# Substitutions in a nanobody against a DUF86 domain-containing protein

The target is a DUF86 domain-containing protein from Candidatus Uhrbacteria, and the binder is a nanobody; residues are numbered sequentially along each chain shown.

Target sequence: MGNDQLYSDHIHEAIVNIKTFVAGMTYEQFMNDKKTYSAVLRELIVIGEAAKRLSEKFRQSHNTIPWHDVSGFRDKAVHDYAELNAAYIWETITRDLPLLERELGK

Starting nanobody, the first incumbent: QVQLVESGGGSVQAGGSLRLSCAASGTTLSTYLVGWFRQAPGKEREGVAALQPSSGSTYYADSVKGRFTVSLDNAKNTVYLQMNSLKPEDTALYYCAAVRRRRLVVGSPESYDYWGQGTQVTVSA

Here is the predicted structure of the unmutated complex.
């Protein structure tokens, strides 16, 4: 049982925060805004850490999510070249996070 | 230009097996997320299985777990869907789909960029 609802709530909150941070931005604005980029990375770390703490039962009930990849997300984003990291992160926050929120929701 | 071609569909009696193939040209599937989807008449397209070869991750819909297996043959650049213990409910048009990156949701059609034309699977009682 544990704290699955707590960690799922953390993931939802982080997604909402990211949406707020990038609201109204284009990709060019995002890649040139180091403050926003850093804030988004912090929220992605929160998502990855919360995902690591979800129970196996929760993960099995949400098996459309490759939980290993979600929990390791930060390491991949940090290891790429800076411009490639921004594009990868932008596609993640604009294309993947809405689907992730839907799968978790409610 | 990435092209996906499904084959291996056909008619089979309940309890039977089929193996679907998804051959790719214009790219190498080992760097892609590859998914199998199906659409029965009057229903929405649903995810069946997916494979991320780079991470080794697989996904299976609950309705097919233990019966279907997805795999990649790198040498043939082909992804397979082995379907065992087939049921009439498995009757559908089966599609292969692919996208060149890891995704955080793999069972949704919205995660995929390239699609094949589909191959029909019909399972009679």
């Amino acid at each position: 049982m544990g704290n699955d609802q707590l960690y799922s709530d953390h993931i939802h909150e982080a997604i909402v925060n990211i949406k707020t941070f990038v609201a109204g931005m284009t990709y060019e604005q995002f890649m040139n805004d180091k403050k926003t980029y850093s804030a988004v990375l912090r929220e992605l770390i929160v998502i990855g850490e919360a995902a690591k703490r979800l129970s196996e039962k929760f993960r099995q009930s949400h098996n459309t999510i490759p939980w290993h990849d979600v929990s390791g997300f930060r390491d991949k984003a940090v290891h790429d070249y800076a411009e490639l990291n921004a594009a990868y992160i932008w596609e993640t926050i604009t294309r993947d996070l809405p689907l992730l929120e839907r799968e978790l929701g409610k | 230009q990435v092209q996906l071609v499904e084959s291996g569909g056909g008619s089979v009696q309940a309890g039977g097996s089929l193996r679907l193939s998804c051959a790719a040209s214009g790219t190498t599937l080992s760097t892609y997320l590859v998914g199998w989807f199906r659409q029965a008449p009057g229903k929405e397209r649903e995810g069946v299985a997916a494979l991320q070869p780079s991470s080794g991750s697989t996904y299976y819909a609950d309705s097919v777990k233990g019966r279907f297996t997805v795999s990649l043959d790198n040498a043939k650049n082909t992804v397979y869907l082995q379907m065992n213990s087939l049921k009439p409910e498995d009757t559908a048009l089966y599609y292969c789909a692919a996208v060149r990156r890891r995704r955080l949701v793999v069972g949704s059609p919205e995660s995929y960029d390239y699609w094949g034309q589909g191959t029909q699977v019909t399972v009679s009682a």

Every structure and every effect on binding described here is computed, not measured.

## S55->D + Y59->W + R103->H

What happens if the starting nanobody takes an acid at S55 and a larger aromatic ring at Y59, both in CDR2, and exchanges R103 in CDR3 for histidine? The predicted effect is strongly negative, and the incumbent stays as it is. In the incumbent, S55 has no steady contact, Y59 packs against the target's N63 and T64, and R103 forms a salt bridge with the target's D96 while also lying against R95. With all three substitutions, the model cannot place the binder with confidence. Weakening the positive charge that faces D96 may contribute, since histidine is often neutral, but the three changes cannot be separated.

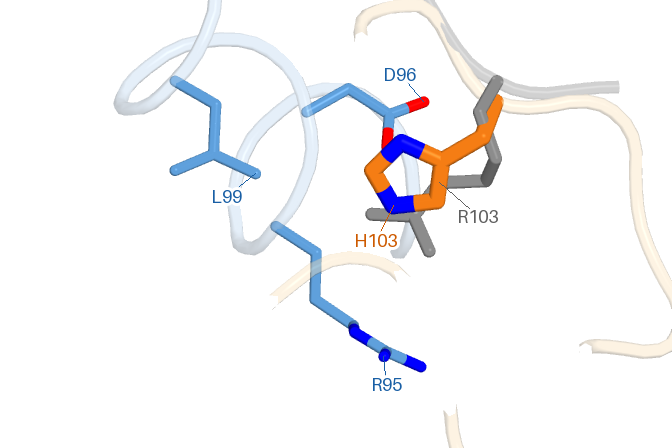
Close-up of R103->H, with the old side chain in gray, the new one in orange and the target's R95, D96 and L99 in blue. In every panel, a dashed line is a polar contact in that particular model; the text goes by what most predictions agree on, which may be fewer bonds.

## S111->H

S111 sits late in CDR3. Does the starting design gain from a histidine there? No: the predicted effect is strongly negative, and the substitution is dropped. The serine makes only a marginal contact with the target's L99, so little direct binding is at stake. Even so, the variant loses its confident placement on the target. One inference is that the position has little room for a side chain larger than serine, although the contacts alone do not establish this.

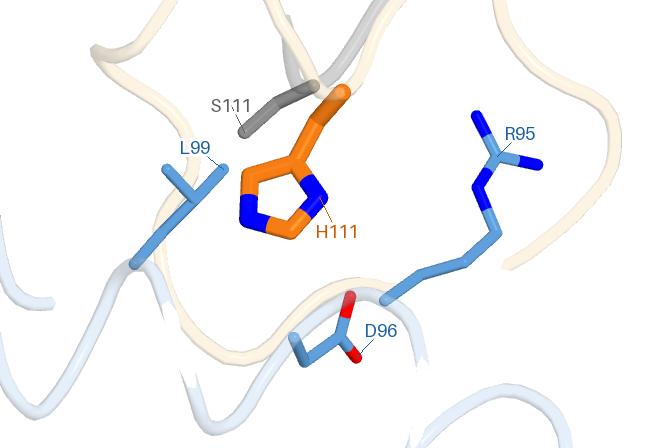
Close-up of S111->H, with the target's R95, D96 and L99 drawn.

## S111->K

What if the same serine of the starting design becomes lysine, which is long, flexible and positively charged? Again the predicted effect is strongly negative, and the incumbent is unchanged. The old side chain only grazes the target's L99, and the new one comes with no dependable pose from which contacts could be read. Lysine, like histidine, is bulkier than serine, so size remains a possible reason. Its positive charge would also be a doubtful match for a neighborhood that includes the target's R95.

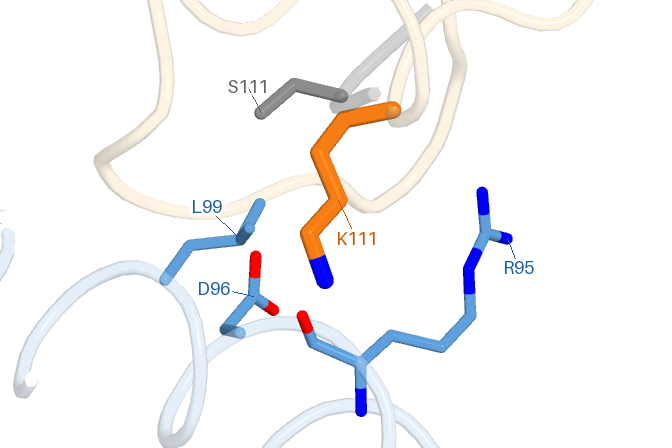
Close-up of S111->K, the variant laid onto the earlier design's pose, with the target's R95, D96 and L99 drawn.

## Y59->H + R103->E + D113->K

Suppose Y59 in CDR2 becomes histidine while two CDR3 charges are reversed, R103 to glutamate and D113 to lysine. Does the starting design tolerate it? The predicted effect is strongly negative, so none of the three is kept. Before the change, Y59 packs on the target's N63 and T64, R103 pairs with D96, and D113 forms a salt bridge with R95. Afterward the model has no trustworthy arrangement of the two chains. The likely trouble is electrostatic: the reversals would set glutamate against the target's aspartate and lysine against its arginine. The share owed to Y59->H remains unknown.

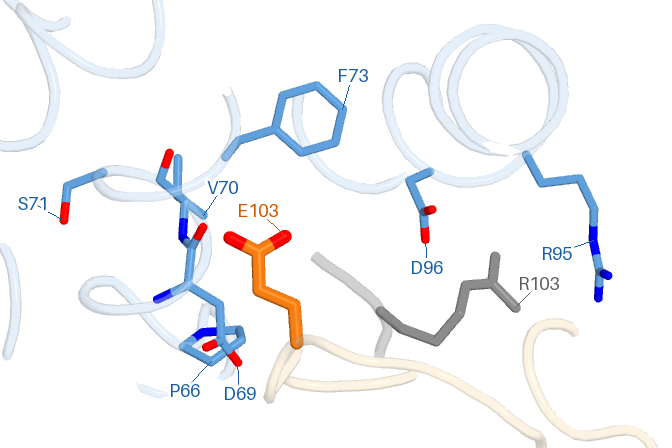
Close-up of R103->E, the variant laid onto the earlier design's pose, with the target's P66, D69, V70, S71, F73, R95 and D96 drawn.

## Y32->S

Y32 lies in CDR1. What follows when this large aromatic residue of the starting design is cut down to serine? The predicted effect is positive, and Y32->S is carried forward into a new incumbent. Neither the tyrosine nor the serine makes a steady contact with the target, so the listed contacts do not explain the gain. The result is a reminder that a residue outside the direct interface can still matter to a prediction.

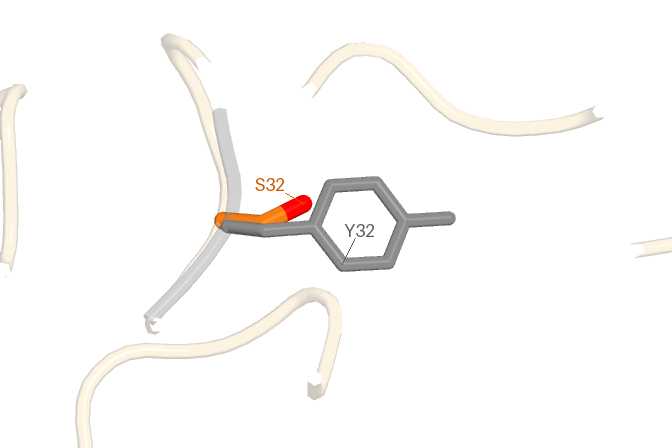
Close-up of Y32->S, where no target residue is close enough to be drawn.

## R103->H + E110->Q + D113->P

With Y32->S in place, can three charged CDR3 residues give way together, R103 to histidine, E110 to glutamine and D113 to proline? The predicted effect is strongly negative, and the incumbent stands. Each of these residues has an ionic partner: R103 pairs with the target's D96, E110 with the target's R102, and D113 with the target's R95. E110 also packs on L99. The variant has no confident pose. Loss of charge pairing is a reasonable inference, though the combination does not show which loss matters most.

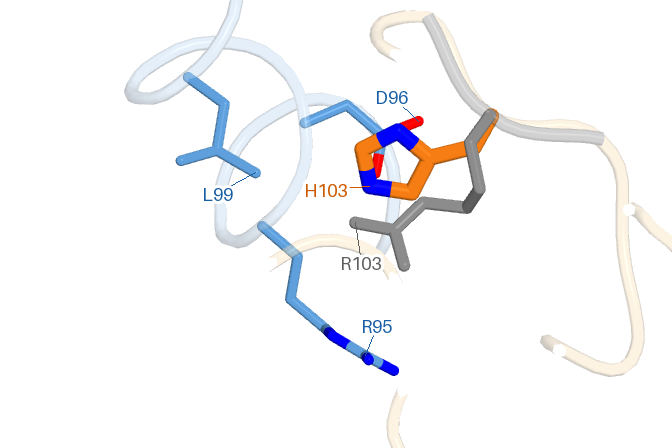
Close-up of R103->H, with the target's R95, D96 and L99 drawn.

## R103->N

Here R103 changes alone, to asparagine, which is polar but uncharged. Is polarity enough at this CDR3 position? Apparently not, as the predicted effect is strongly negative and the arginine is retained. In the incumbent it forms a salt bridge with the target's D96 and packs along R95 and D96, despite the like charge of R95 nearby. Asparagine is shorter and cannot form a salt bridge, and the model finds no confident placement for the variant. Because nothing else changes, this test ties the predicted loss to position 103 itself, and the missing positive charge is the likeliest cause.

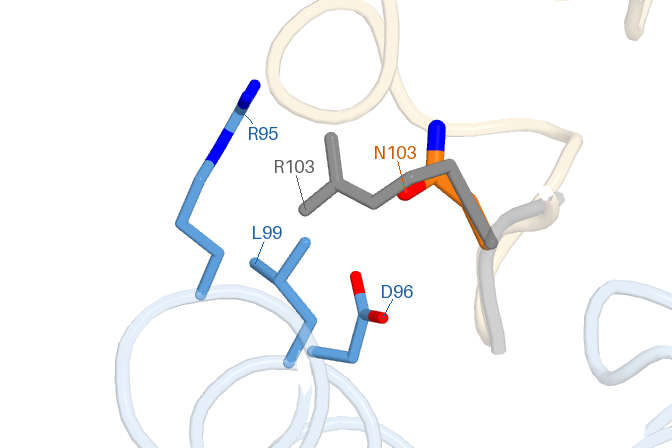
Close-up of R103->N, with the target's R95, D96 and L99 drawn.

## L104->I

Leucine and isoleucine have the same atoms in a different branching pattern. Does that matter at L104, in the middle of CDR3? The predicted effect is strongly negative, so leucine stays. It packs on the target's V70, F73 and D96, and its backbone hydrogen-bonds to D96. Isoleucine still touches F73 and D96 and picks up L100, but the contact with V70 and the backbone hydrogen bond both disappear. The side chain's shape, rather than its greasiness, seems to be what fails here, since the two residues are similarly hydrophobic.

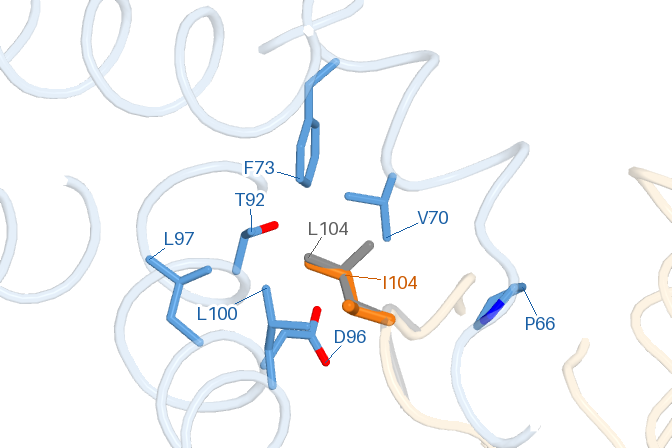
Close-up of L104->I, with the target's P66, V70, F73, T92, D96, L97 and L100 drawn.

## V105->L

The next residue along CDR3, V105, is also hydrophobic. Would a slightly larger leucine fill its site better? The predicted effect is strongly negative, and the incumbent keeps its valine. V105 packs on the target's L99, L100 and E103, a largely greasy patch that might seem to welcome leucine. Yet the modelled complex loses its confident arrangement. The pocket may simply be too snug for the added bulk.

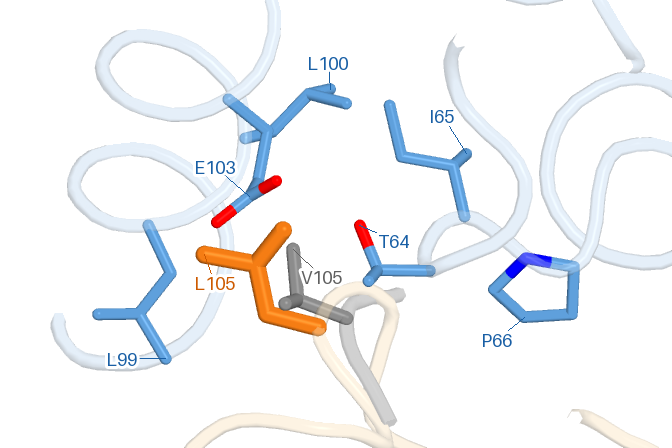
Close-up of V105->L, the variant laid onto the earlier design's pose, with the target's T64, I65, P66, L99, L100 and E103 drawn.

## V105->Y

And if V105 becomes tyrosine, which offers a broad aromatic ring? The predicted effect is strongly negative once more, and valine remains in the incumbent. The original contacts with the target's L99, L100 and E103 have no reliable replacement, because the variant lacks a confident pose. Tyrosine is much larger than valine, so this result agrees with the inference that space at position 105 is limited.

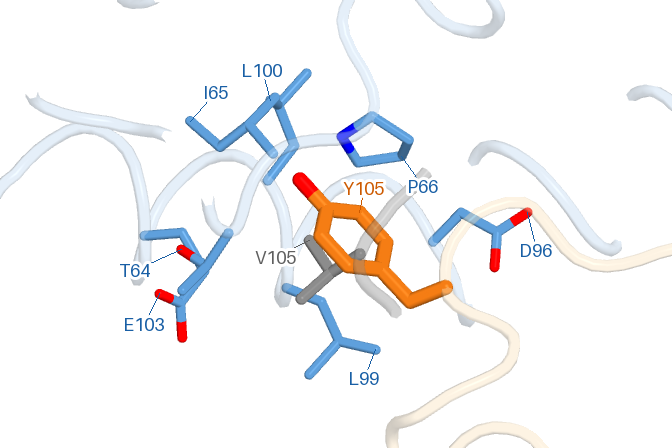
Close-up of V105->Y, with the target's T64, I65, P66, D96, L99, L100 and E103 drawn.

## D113->W

D113 sits near the end of CDR3. Can a large aromatic tryptophan take the place of this small acid? The predicted effect is strongly negative, and D113 is kept. The aspartate forms a salt bridge with the target's R95, whereas the tryptophan finds no steady partner. The binder also shifts on the target: R103 no longer packs on R95, and L104 loses its contact with V70. Losing the negative charge opposite R95 is the plainest explanation, and this variant isolates the substitution.

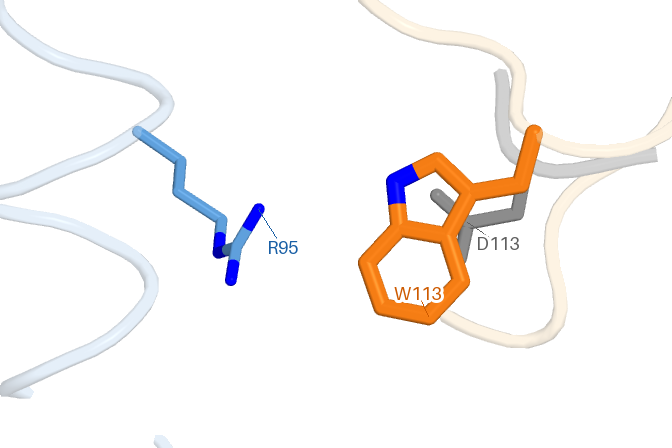
Close-up of D113->W, with the target's R95 drawn.

## V106->S + G107->L + E110->A

What if three CDR3 positions change character at once, V106 becoming polar, G107 gaining a greasy side chain and E110 losing its charge? The predicted effect is strongly negative, leaving the incumbent untouched. V106 packs on the target's T64 and P66 and shares a backbone-to-backbone hydrogen bond with T64. G107 only brushes T64, while E110 packs on L99 and forms a salt bridge with the target's R102. No confident pose survives the combination. Alanine cannot replace the charge of E110, which may be part of the problem, but the blame cannot be divided among the three.

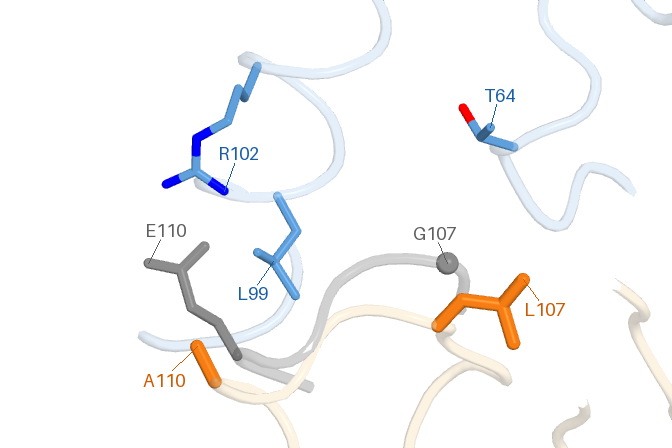
Close-up of E110->A and G107->L, with the target's T64, L99 and R102 drawn.

## L104->M

Position 104 returns, this time with methionine, which is hydrophobic, unbranched and flexible. Does it suit the site? The predicted effect is positive, and L104->M joins Y32->S in the new incumbent. Methionine keeps the packing on the target's V70, F73 and D96 as well as the backbone hydrogen bond to D96, and it adds contacts with T92 and L97. Elsewhere, S55 and S57 gain hydrogen bonds to D69, and R101 gains one to the backbone of Y88. A flexible side chain probably follows this mostly greasy surface more easily than a branched one.

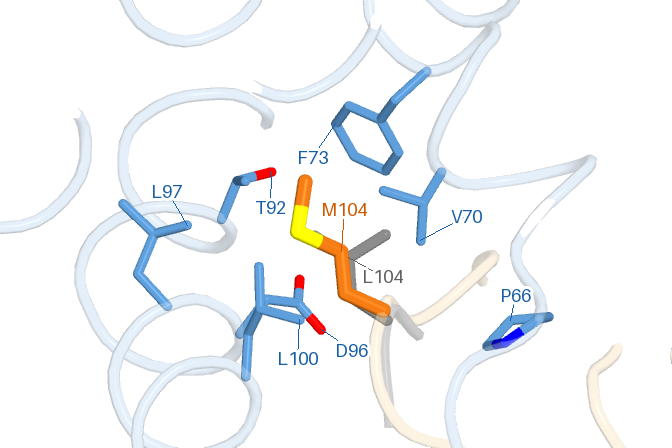
Close-up of L104->M, with the target's P66, V70, F73, T92, D96, L97 and L100 drawn.

## R101->F + E110->M + D113->G

Now three charged CDR3 residues of the updated incumbent are neutralized: R101 becomes phenylalanine, E110 methionine and D113 glycine. Can hydrophobic or minimal side chains stand in for them? The predicted effect is strongly negative, and all three charges remain. R101 forms salt bridges with the target's E91 and D96, hydrogen-bonds to T92 and the backbone of Y88, and packs on Y88. E110 pairs with the target's R102, and D113 with R95. The variant has no confident pose, plausibly because so much charge pairing is removed together.

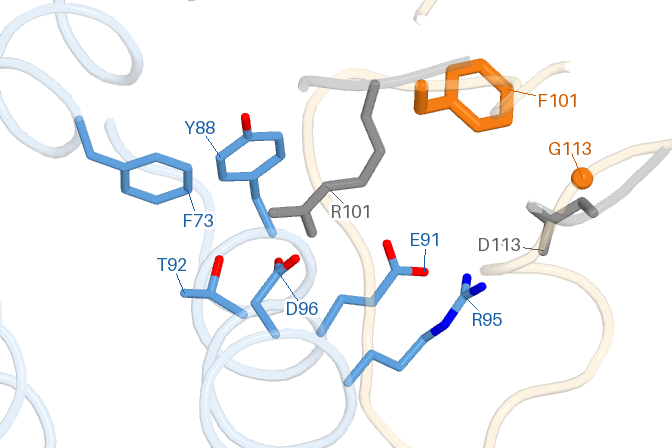
Close-up of R101->F and D113->G, the variant laid onto the earlier design's pose, with the target's F73, Y88, E91, T92, R95 and D96 drawn.

## Q52->K + R102->P + G107->S

This variant gives CDR2 a positive charge at Q52, removes one from CDR3 at the binder's R102, and puts a small polar side chain at G107. How does the trade turn out? The predicted effect is positive, and all three substitutions enter the incumbent. Q52 had a hydrogen bond to the target's D69; K52 has a salt bridge with it. The binder's R102 had its own salt bridge with D69 but lay near the like-charged K76, while P102 packs on D69. S107 now packs on T64. There are costs, as S55 and S57 lose their hydrogen bonds to D69. Moving the positive charge to position 52 may satisfy D69 without crowding K76, though no single substitution can claim the gain.

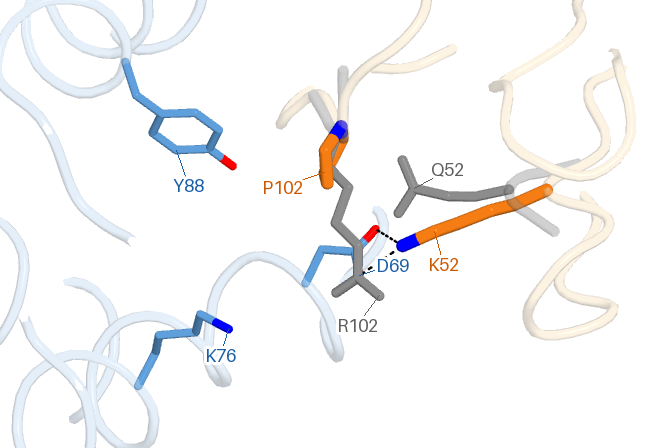
Close-up of R102->P and Q52->K, with the target's D69, K76 and Y88 drawn.

## S111->D

S111 is tested in the newest incumbent, now with a negatively charged aspartate. Could an acid succeed near the target's R95? The predicted effect is strongly negative, and serine stays. It only skims R95 and L99, and aspartate yields no confident pose. An attractive charge nearby is evidently not sufficient in the model. All the replacements seen here are larger than serine, which keeps limited space as a tentative explanation.

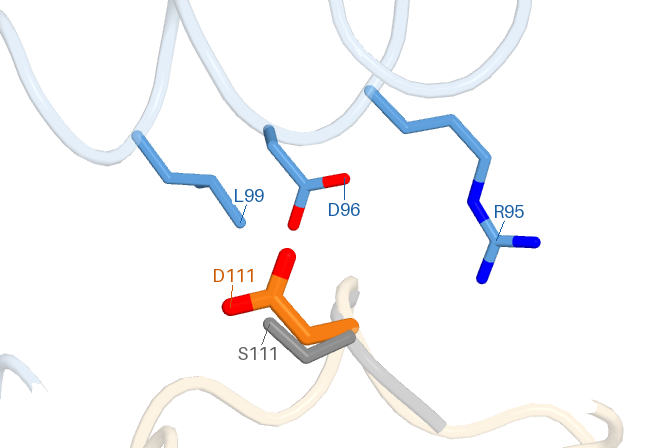
Close-up of S111->D, the variant laid onto the earlier design's pose, with the target's R95, D96 and L99 drawn.

## The final design

The last incumbent is the best design overall. It carries Y32->S, Q52->K, R102->P, L104->M and G107->S, and its predicted binding is far better than that of the starting nanobody, with a confidently modelled interface.

Final nanobody: QVQLVESGGGSVQAGGSLRLSCAASGTTLSTSLVGWFRQAPGKEREGVAALKPSSGSTYYADSVKGRFTVSLDNAKNTVYLQMNSLKPEDTALYYCAAVRRPRMVVSSPESYDYWGQGTQVTVSA

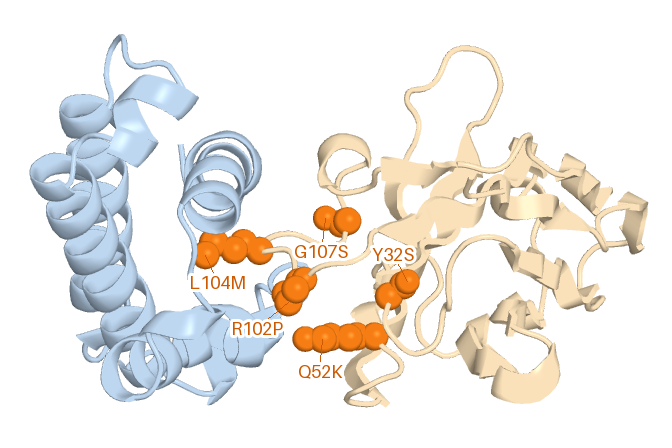
The whole final complex, with the target in pale blue, the binder in pale orange and the side chains that differ from the start as orange spheres.

## What this target wants from a binder

The predictions favor a CDR3 that matches the target's alternating charges and greasy patches, supported by CDR2. At position 103, a positive side chain faces the target's E91 and D96; neutral asparagine fails there on its own. At 113, an acid answers R95, and tryptophan alone is a poor substitute. R101 and E110 also appear worth keeping for their charge pairs, but they were only changed alongside other residues, so that advice is less certain.

Between these charges, position 104 favors flexible, unbranched methionine over leucine, and isoleucine is best avoided. Position 105 favors compact valine over leucine or tyrosine. V106 packs on T64 and P66 in the final model, but its replacement was never tested alone.

In CDR2, lysine at 52 looks well suited to the target's D69, and Y59 packs on N63 and T64. Both lessons rest on combined changes. So does the benefit of proline at 102 and serine at 107. Serine at 111 is best left alone, since histidine, lysine and aspartate all fail there. Serine at 32 is favored too, for reasons the contacts do not reveal.